# Substitutions in a nanobody against the transcriptional antiterminator Rof

Target, Rof from Gammaproteobacteria: MSSNDYQPISCDLHSEYELLAMHRKPVTVQYLDDQGAEQHFQGIIKDLVTRDGAEYMQLEGEDGTLEVRLDRIERVRKH

Starting nanobody, numbered sequentially along the chain: QVQLVESGGGLVQAGGSLRLACIASGRTSSIAAMAWFRQAPGKEREFVAAITVLAGSTYYGESVKGRFTISRDNAKNTVYLQMNRLKPEDTAVYFCAAQEDLVTHRFRAEDFDFWGQGTQVTVSS

The predicted pose of the binder on its target:
Amino acid sequence: MSSNDYQPISCDLHSEYELLAMHRKPVTVQYLDDQGAEQHFQGIIKDLVTRDGAEYMQLEGEDGTLEVRLDRIERVRKH
Amino acid sequence: QVQLVESGGGLVQAGGSLRLACIASGRTSSIAAMAWFRQAPGKEREFVAAITVLAGSTYYGESVKGRFTISRDNAKNTVYLQMNRLKPEDTAVYFCAAQEDLVTHRFRAEDFDFWGQGTQVTVSS
């Protein structure tokens, strides 16, 4: 799986995610996996990281952890 | 749930100004963004403007960019739409809307969970 197809999200949206991470509130993230299928994960945003030209959100929840590319996130609900 | 109540509509001459307000009540802590839509007779509901709660980012429909300003008063859970240089084609029912999810694409009516009853804005020539 190559990160060369990453489409950077807008600066405004990135700022929304940064502020959500700073508030440490539980969120539910709806995202598309590598197969294009809709997935959901509930947890707390731990960090936003850049690696190999792509940006990722790292989450921790009761059922483990998730790392998801920012351009694959469709919705974020705070709780 | 969330309840939304609009105010500030009315009759105004072309070139004039109006300020709409939308007061949110209920479980307002769950709101991620608030928006204004409008609907003229025989037309589909059109996105006008949106503001996100956390970052305060603002978005505008192309037909109102530069003339309308959306703003939010956090202390009062109130969103405002300042409408300047009004034109007859701005005549519509204006609806306040709120979404609980932060949607990462566009502000489409189908993505909003709560709606007000609407307030009429009429711009005479």

All structures and outcomes here are model predictions, not experimental results.

## L54→F/G56→P

In the binder's CDR2, L54 rests on Rof's helix at L19, L20 and H23, while G56 grazes Rof's E16. With phenylalanine and proline there, predicted affinity decreases. The mutant cannot be placed reliably, perhaps because the ring crowds the helix or proline strains the loop.

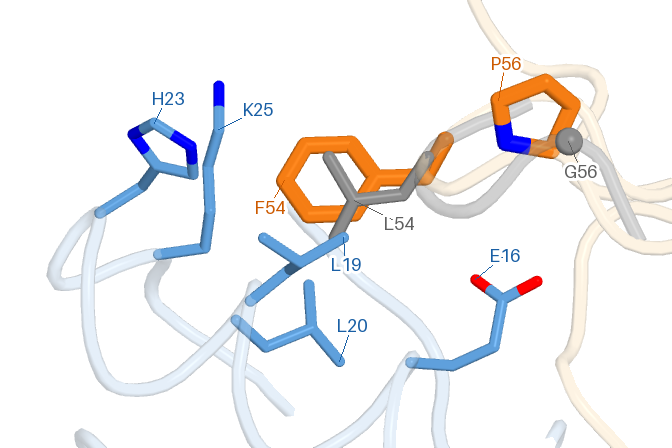
L54→F/G56→P near Rof's E16, L19, L20 and H23, with old side chains gray, new ones orange and target residues blue. Dashes in these pictures mark polar contacts in a single prediction; some don't hold up in repeat predictions, and the text doesn't count them.

## T52→L/L102→S

CDR2's T52 hydrogen-bonds to Rof's E16. CDR3's L102 contacts Rof's L13, E16 and Y17 and pairs backbones with V76. Predicted affinity decreases, and the docking is uncertain. Losing either a hydroxyl or a hydrophobic anchor could be responsible.

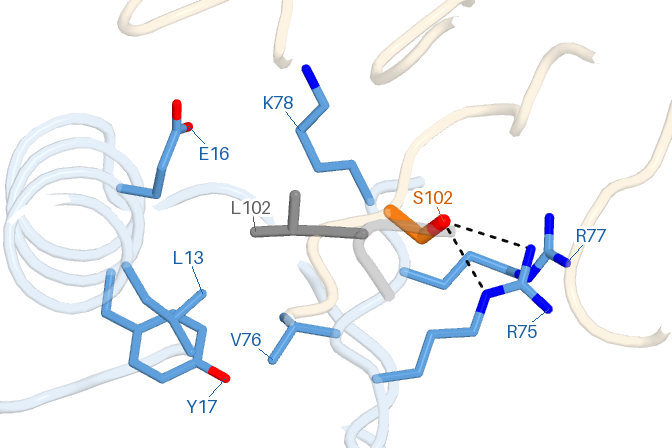
L102→S near Rof's L13, E16, Y17 and V76.

## G56→F/V103→Q

The binder's G56 only brushes Rof's E16, and V103 in CDR3 leans on Rof's R75. The pair decreases predicted affinity. No dependable binding geometry emerges, so contacts cannot explain the result.

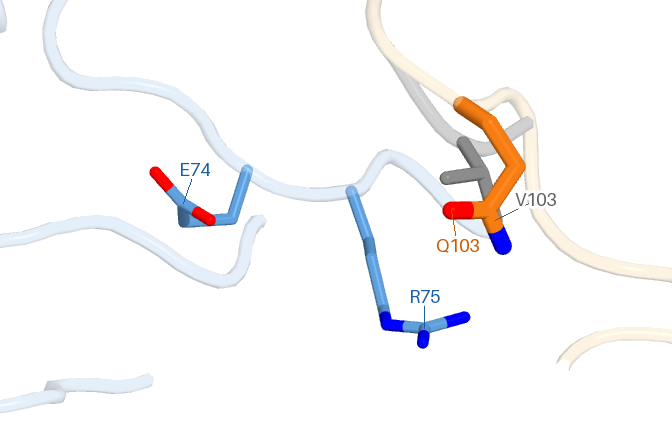
V103→Q near Rof's E74 and R75.

## D101→E/D111→L

Both CDR3 aspartates form salt bridges to Rof's strand, D101 with R75 and R77, and D111 with R75. Predicted affinity again decreases. The pose is unresolved, but removing one negative charge and shifting another plausibly suits these arginines poorly.

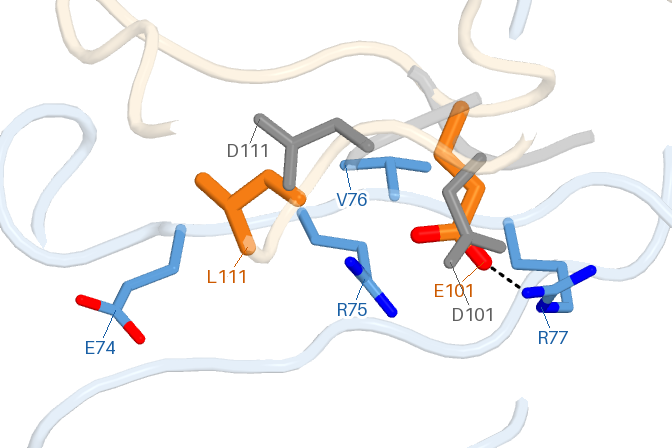
D101→E/D111→L near Rof's R75 and R77.

## L102→I/T104→P

The binder's L102 lies against Rof's L13, E16 and Y17. T104 contacts Rof's L13, I73 and E74 and hydrogen-bonds to the backbone of the latter two. Predicted affinity increases sharply, and this mutant becomes the baseline.

I102 packs against Rof's L20 instead, keeping the backbone bond to V76. P104 still touches L13 and E74 but gives up the hydrogen bonds. Proline may compensate by stiffening CDR3, though neither substitution is tested alone.

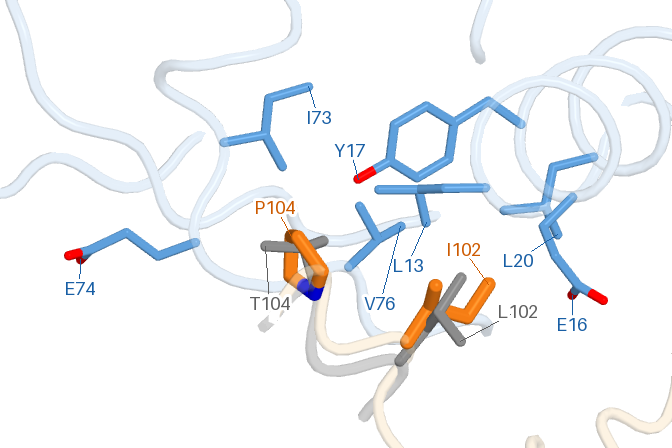
L102→I/T104→P near Rof's L13, L20, E74 and V76.

## E100→D/D101→P

The binder's E100 pairs with Rof's R77, and D101 with both R75 and R77. Relative to the new baseline, predicted affinity decreases. D100 keeps its salt bridge, but P101 merely rests on the arginines. The missing charge probably outweighs a hydrogen bond gained between the binder's Y59 and Rof's D12.

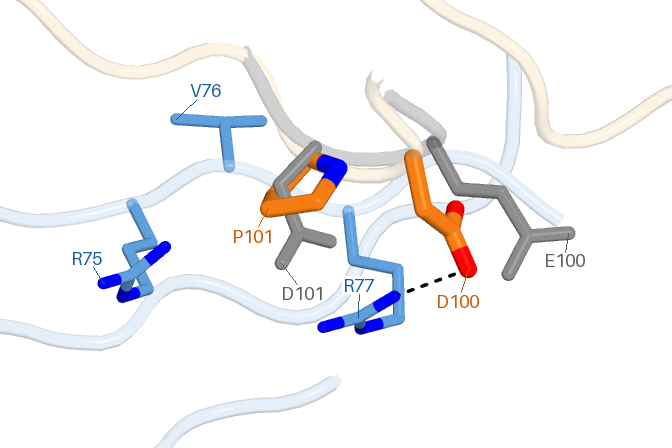
E100→D/D101→P near Rof's R75 and R77.

## L54→R/Y59→R

In CDR2, L54 covers Rof's L19 and L20, and Y59 skims Rof's D12. Two arginines bring a large decrease in predicted affinity. R54 reaches only L19, R59 finds no lasting partner, and the binder's E100 loses its salt bridge. The leucine patch likely suits a charged side chain poorly.

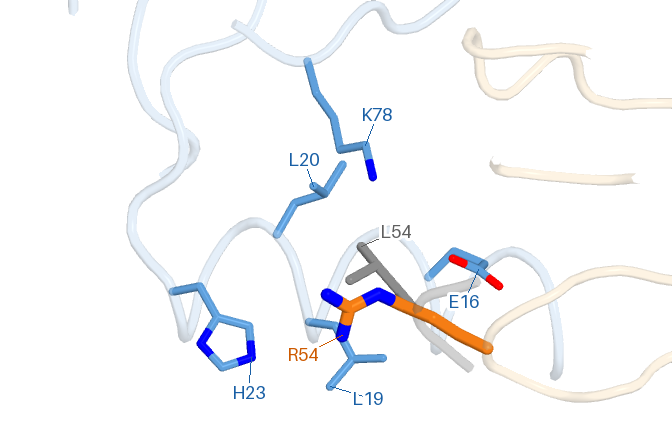
L54→R near Rof's E16, L19 and L20.

## A55→V/I102→Y

The binder's A55 touches Rof's E16 and bonds to it through its own backbone, while I102 sits on Rof's L20. Predicted affinity increases greatly. Both substitutions join I102's partner from the earlier gain, P104, in the new baseline.

V55 contacts Rof's S15 and E16. Y102 spans E16, L20 and V76, retaining the backbone bond to V76. The binder's Y59 now hydrogen-bonds to Rof's D12, and H105 settles on D12 and L13, although T52 loses its bond to E16. Fuller packing between helix and strand may explain the gain, which belongs to the pair.

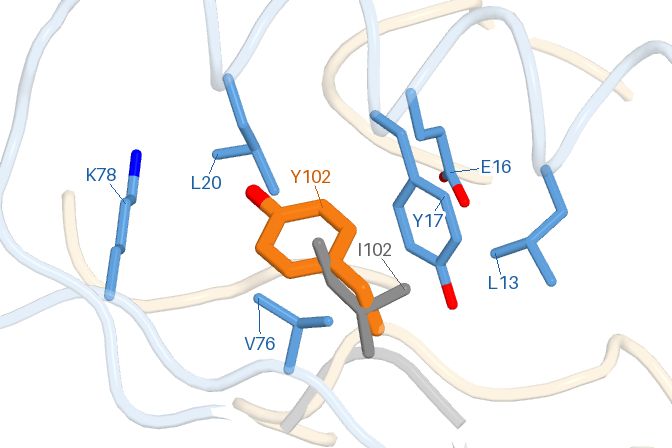
I102→Y near Rof's E16, L20 and V76.

## D101→E/V103→I

The binder's D101 bridges Rof's R75 and R77, and V103 rests on R75. Lengthening both decreases predicted affinity steeply. E101 keeps both salt bridges, but I103 hardly reaches the strand, and the binder's Y59 and H105 lose contacts around Rof's D12. The extra length may displace the loop.

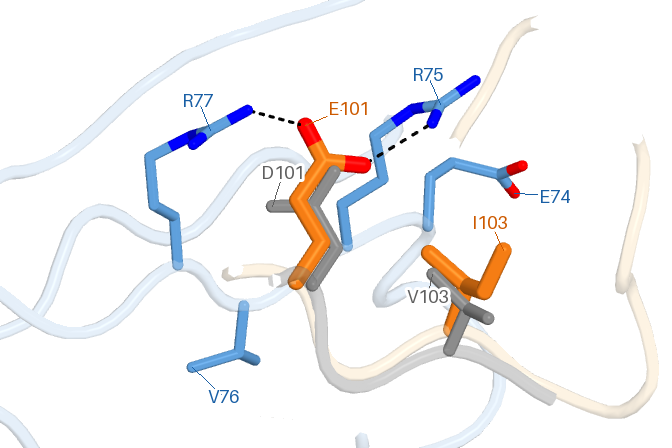
D101→E/V103→I near Rof's E74, R75 and R77.

## M34→V/D101→E

CDR1's M34 has no stable contact with Rof, whereas D101 holds Rof's R75 and R77. The decrease in predicted affinity is large. V34 stays off the target and E101 keeps its bridges, but the binder's H105 again leaves the helix. This recurrence implicates glutamate's length, though V34 could disturb the nanobody's core.

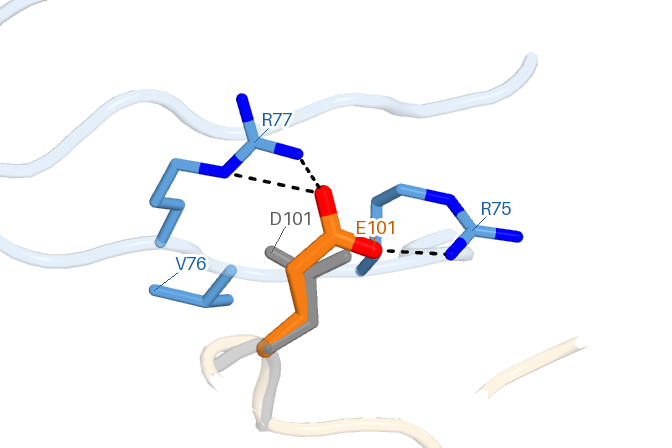
D101→E near Rof's R75 and R77.

## L54→Y/Y102→L

The binder's L54 contacts Rof's E16, L19 and L20, and Y102 contacts E16, L20 and V76. Predicted affinity decreases heavily, with no trustworthy pose. The starting design docks with L102, which casts some suspicion on Y54, although losing the ring at 102 may also matter.

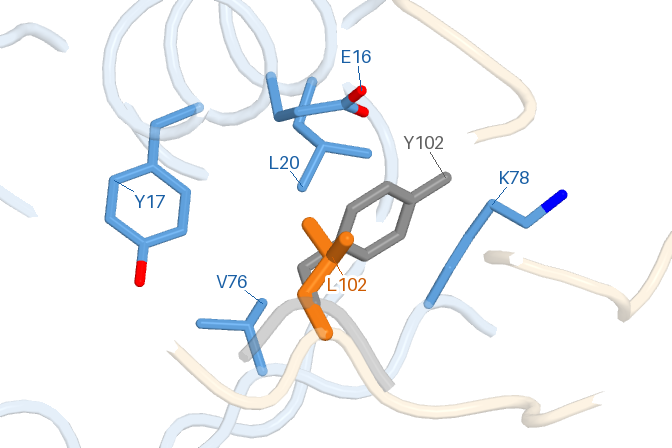
Y102→L near Rof's E16, L20 and V76.

## H105→Y/D111→W

CDR3's H105 lies on Rof's D12 and L13 and hydrogen-bonds to E16, while D111 pairs with Rof's R75. With two larger aromatics, predicted affinity decreases. Y105 makes no persistent contact, and W111 leans on R75 without a charge to offer. Both lost polar interactions probably contribute.

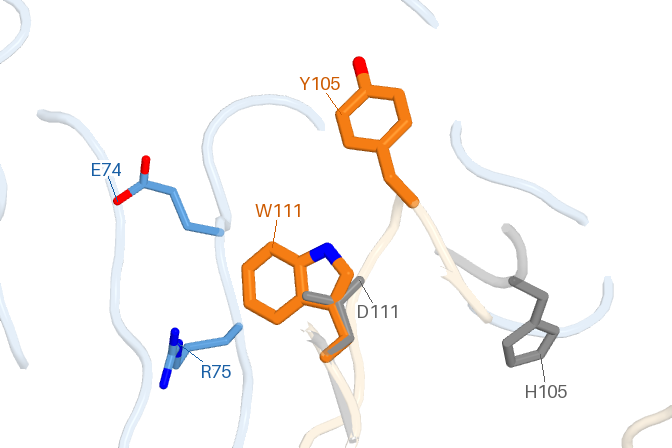
H105→Y/D111→W near Rof's E74 and R75, with the old binder overlaid on the new pose.

## D101→S/V103→E

The binder's D101 engages Rof's R75 and R77, beside V103 on R75. Moving the negative charge to 103 greatly decreases predicted affinity. S101 hydrogen-bonds to R75 and E103 forms a salt bridge with it, but neither bridges R77. The binder's Y102 and P104 also lose packing, suggesting that the charge's position matters.

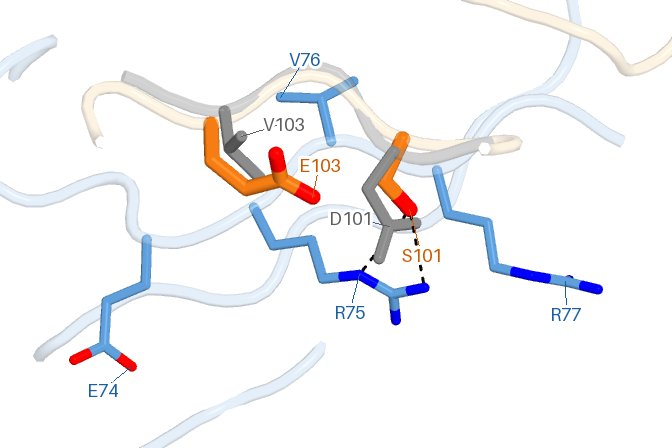
D101→S/V103→E near Rof's R75 and R77.

## S57→W/H105→Y

CDR2's S57 hydrogen-bonds to Rof's D12, and H105 to Rof's E16. Predicted affinity decreases by a wide margin. W57 bonds to S15 and D12's backbone, while Y105 packs on D12, L13 and E16 without histidine's hydrogen bond. The binder's D111 loses R75, so the added bulk may shift the interface.

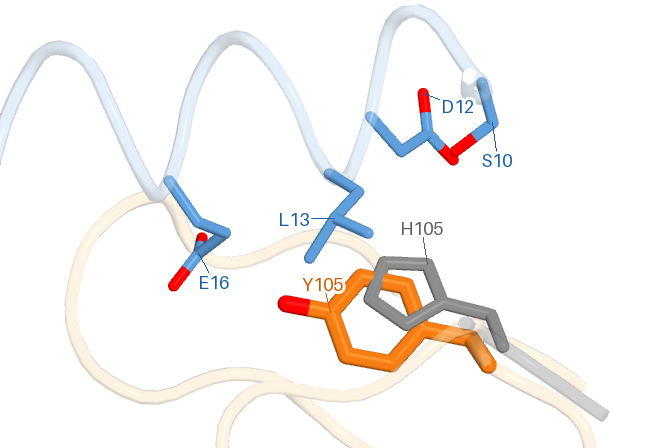
H105→Y near Rof's D12, L13 and E16.

## S57→G/Y102→F

The binder's S57 bonds to Rof's D12, and Y102 lies across Rof's E16, L20 and V76. This mutant, lacking both hydroxyls, shows decreased predicted affinity. F102 preserves the ring's contacts and adds Rof's K78, whereas G57 scarcely meets D12. The lost serine bond is the likelier cause.

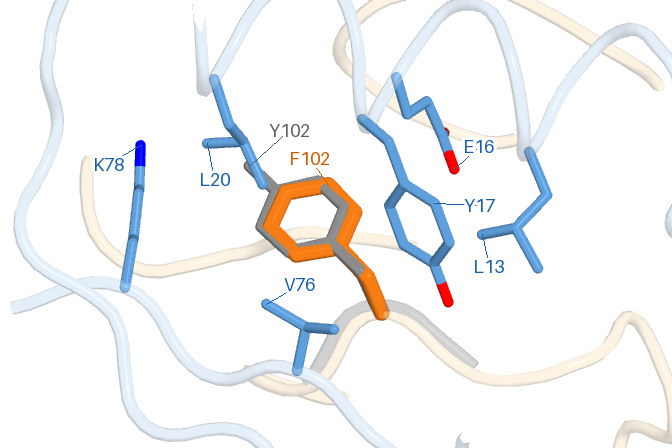
Y102→F near Rof's E16, L20, V76 and K78.

## L54→Y/D101→T

The binder's L54 sits on Rof's helix at E16, L19 and L20, and D101 pairs with Rof's R75 and R77. A steep decrease in predicted affinity follows. The placement is unreliable, as in every mutant with an aromatic at 54, though neutralizing 101 could also be costly.

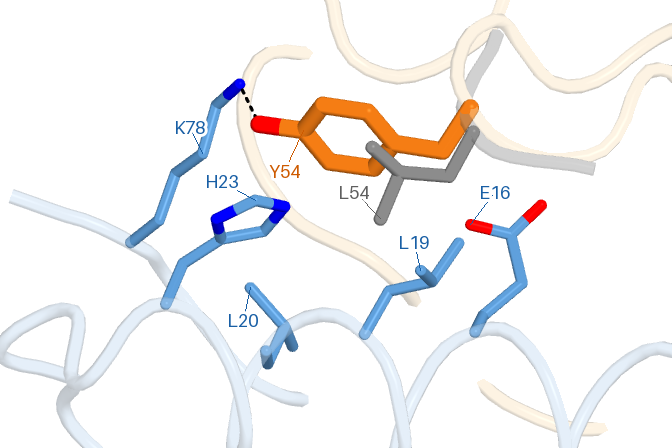
L54→Y near Rof's E16, L19 and L20.

## S57→N/P104→Y

The binder's S57 bonds to Rof's D12, and P104 rests on Rof's L13. Predicted affinity decreases strongly. N57 bonds to D12's backbone, while Y104 turns to Rof's I9, D71 and E74 and pairs backbones with E74. The binder's H105 loses its helix contacts, possibly because proline was holding it in position.

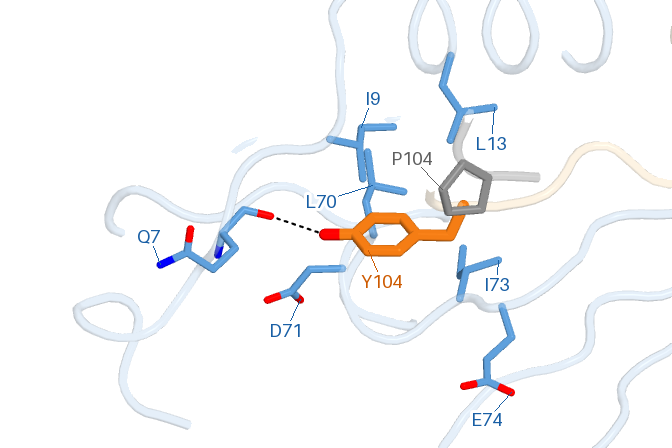
P104→Y near Rof's I9, L13, D71 and E74.

## L54→E/Y102→V

The binder's L54 and Y102 both contact Rof's E16 and L20. Replacing them produces a large decrease in predicted affinity. E54 touches only Rof's L19, and V102 moves to Y17 while keeping the backbone bond to V76. Neither covers L20, and the new carboxylate may be repelled by E16.

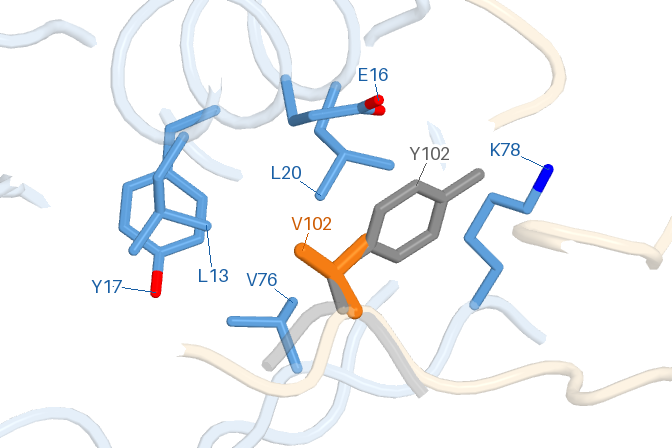
Y102→V near Rof's Y17, L20 and V76.

## The best design and what Rof favors

The best design carries A55→V/L102→Y/T104→P. Its interface is confidently modelled, and its predicted affinity is far above that of the start.

Final sequence: QVQLVESGGGLVQAGGSLRLACIASGRTSSIAAMAWFRQAPGKEREFVAAITVLVGSTYYGESVKGRFTISRDNAKNTVYLQMNRLKPEDTAVYFCAAQEDYVPHRFRAEDFDFWGQGTQVTVSS

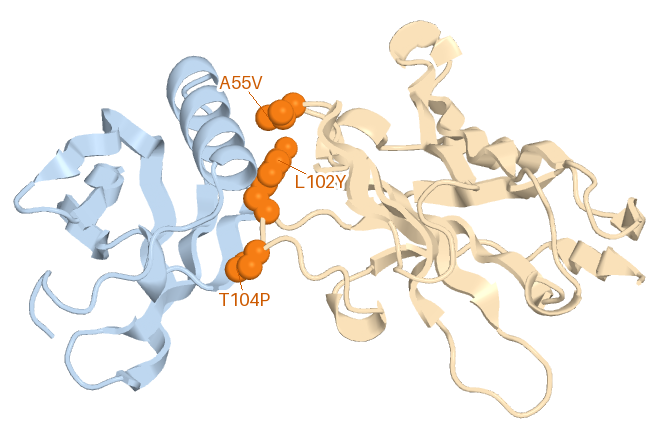
The final complex, with Rof pale blue, the nanobody pale orange and side chains that differ from the start as orange spheres.

Every mutant combines two substitutions, so preferences at single positions remain inferences. On Rof's helix, the predictions favor hydrophobic cover for L19 and L20: leucine at binder position 54 and an aromatic ring at 102, whose backbone pairs with Rof's V76. Valine at 55 and proline at 104 fit against Rof's S15/E16 and L13, respectively. The helix's acidic D12 and E16 suit hydrogen-bond donors, supplied by the binder's S57, Y59 and H105.

Along the strand, Rof's R75 and R77 favor carboxylates. The binder's D101 bridges both, supported by E100, D111 and D113, while a compact V103 rests on R75.

The predictions argue against charged or aromatic residues at 54, lengthening or neutralizing D101, shrinking 102 to a small side chain, and bulky rings at 57, 104 or 105. Added contacts do not ensure higher predicted affinity, especially when others are lost elsewhere on the helix or strand.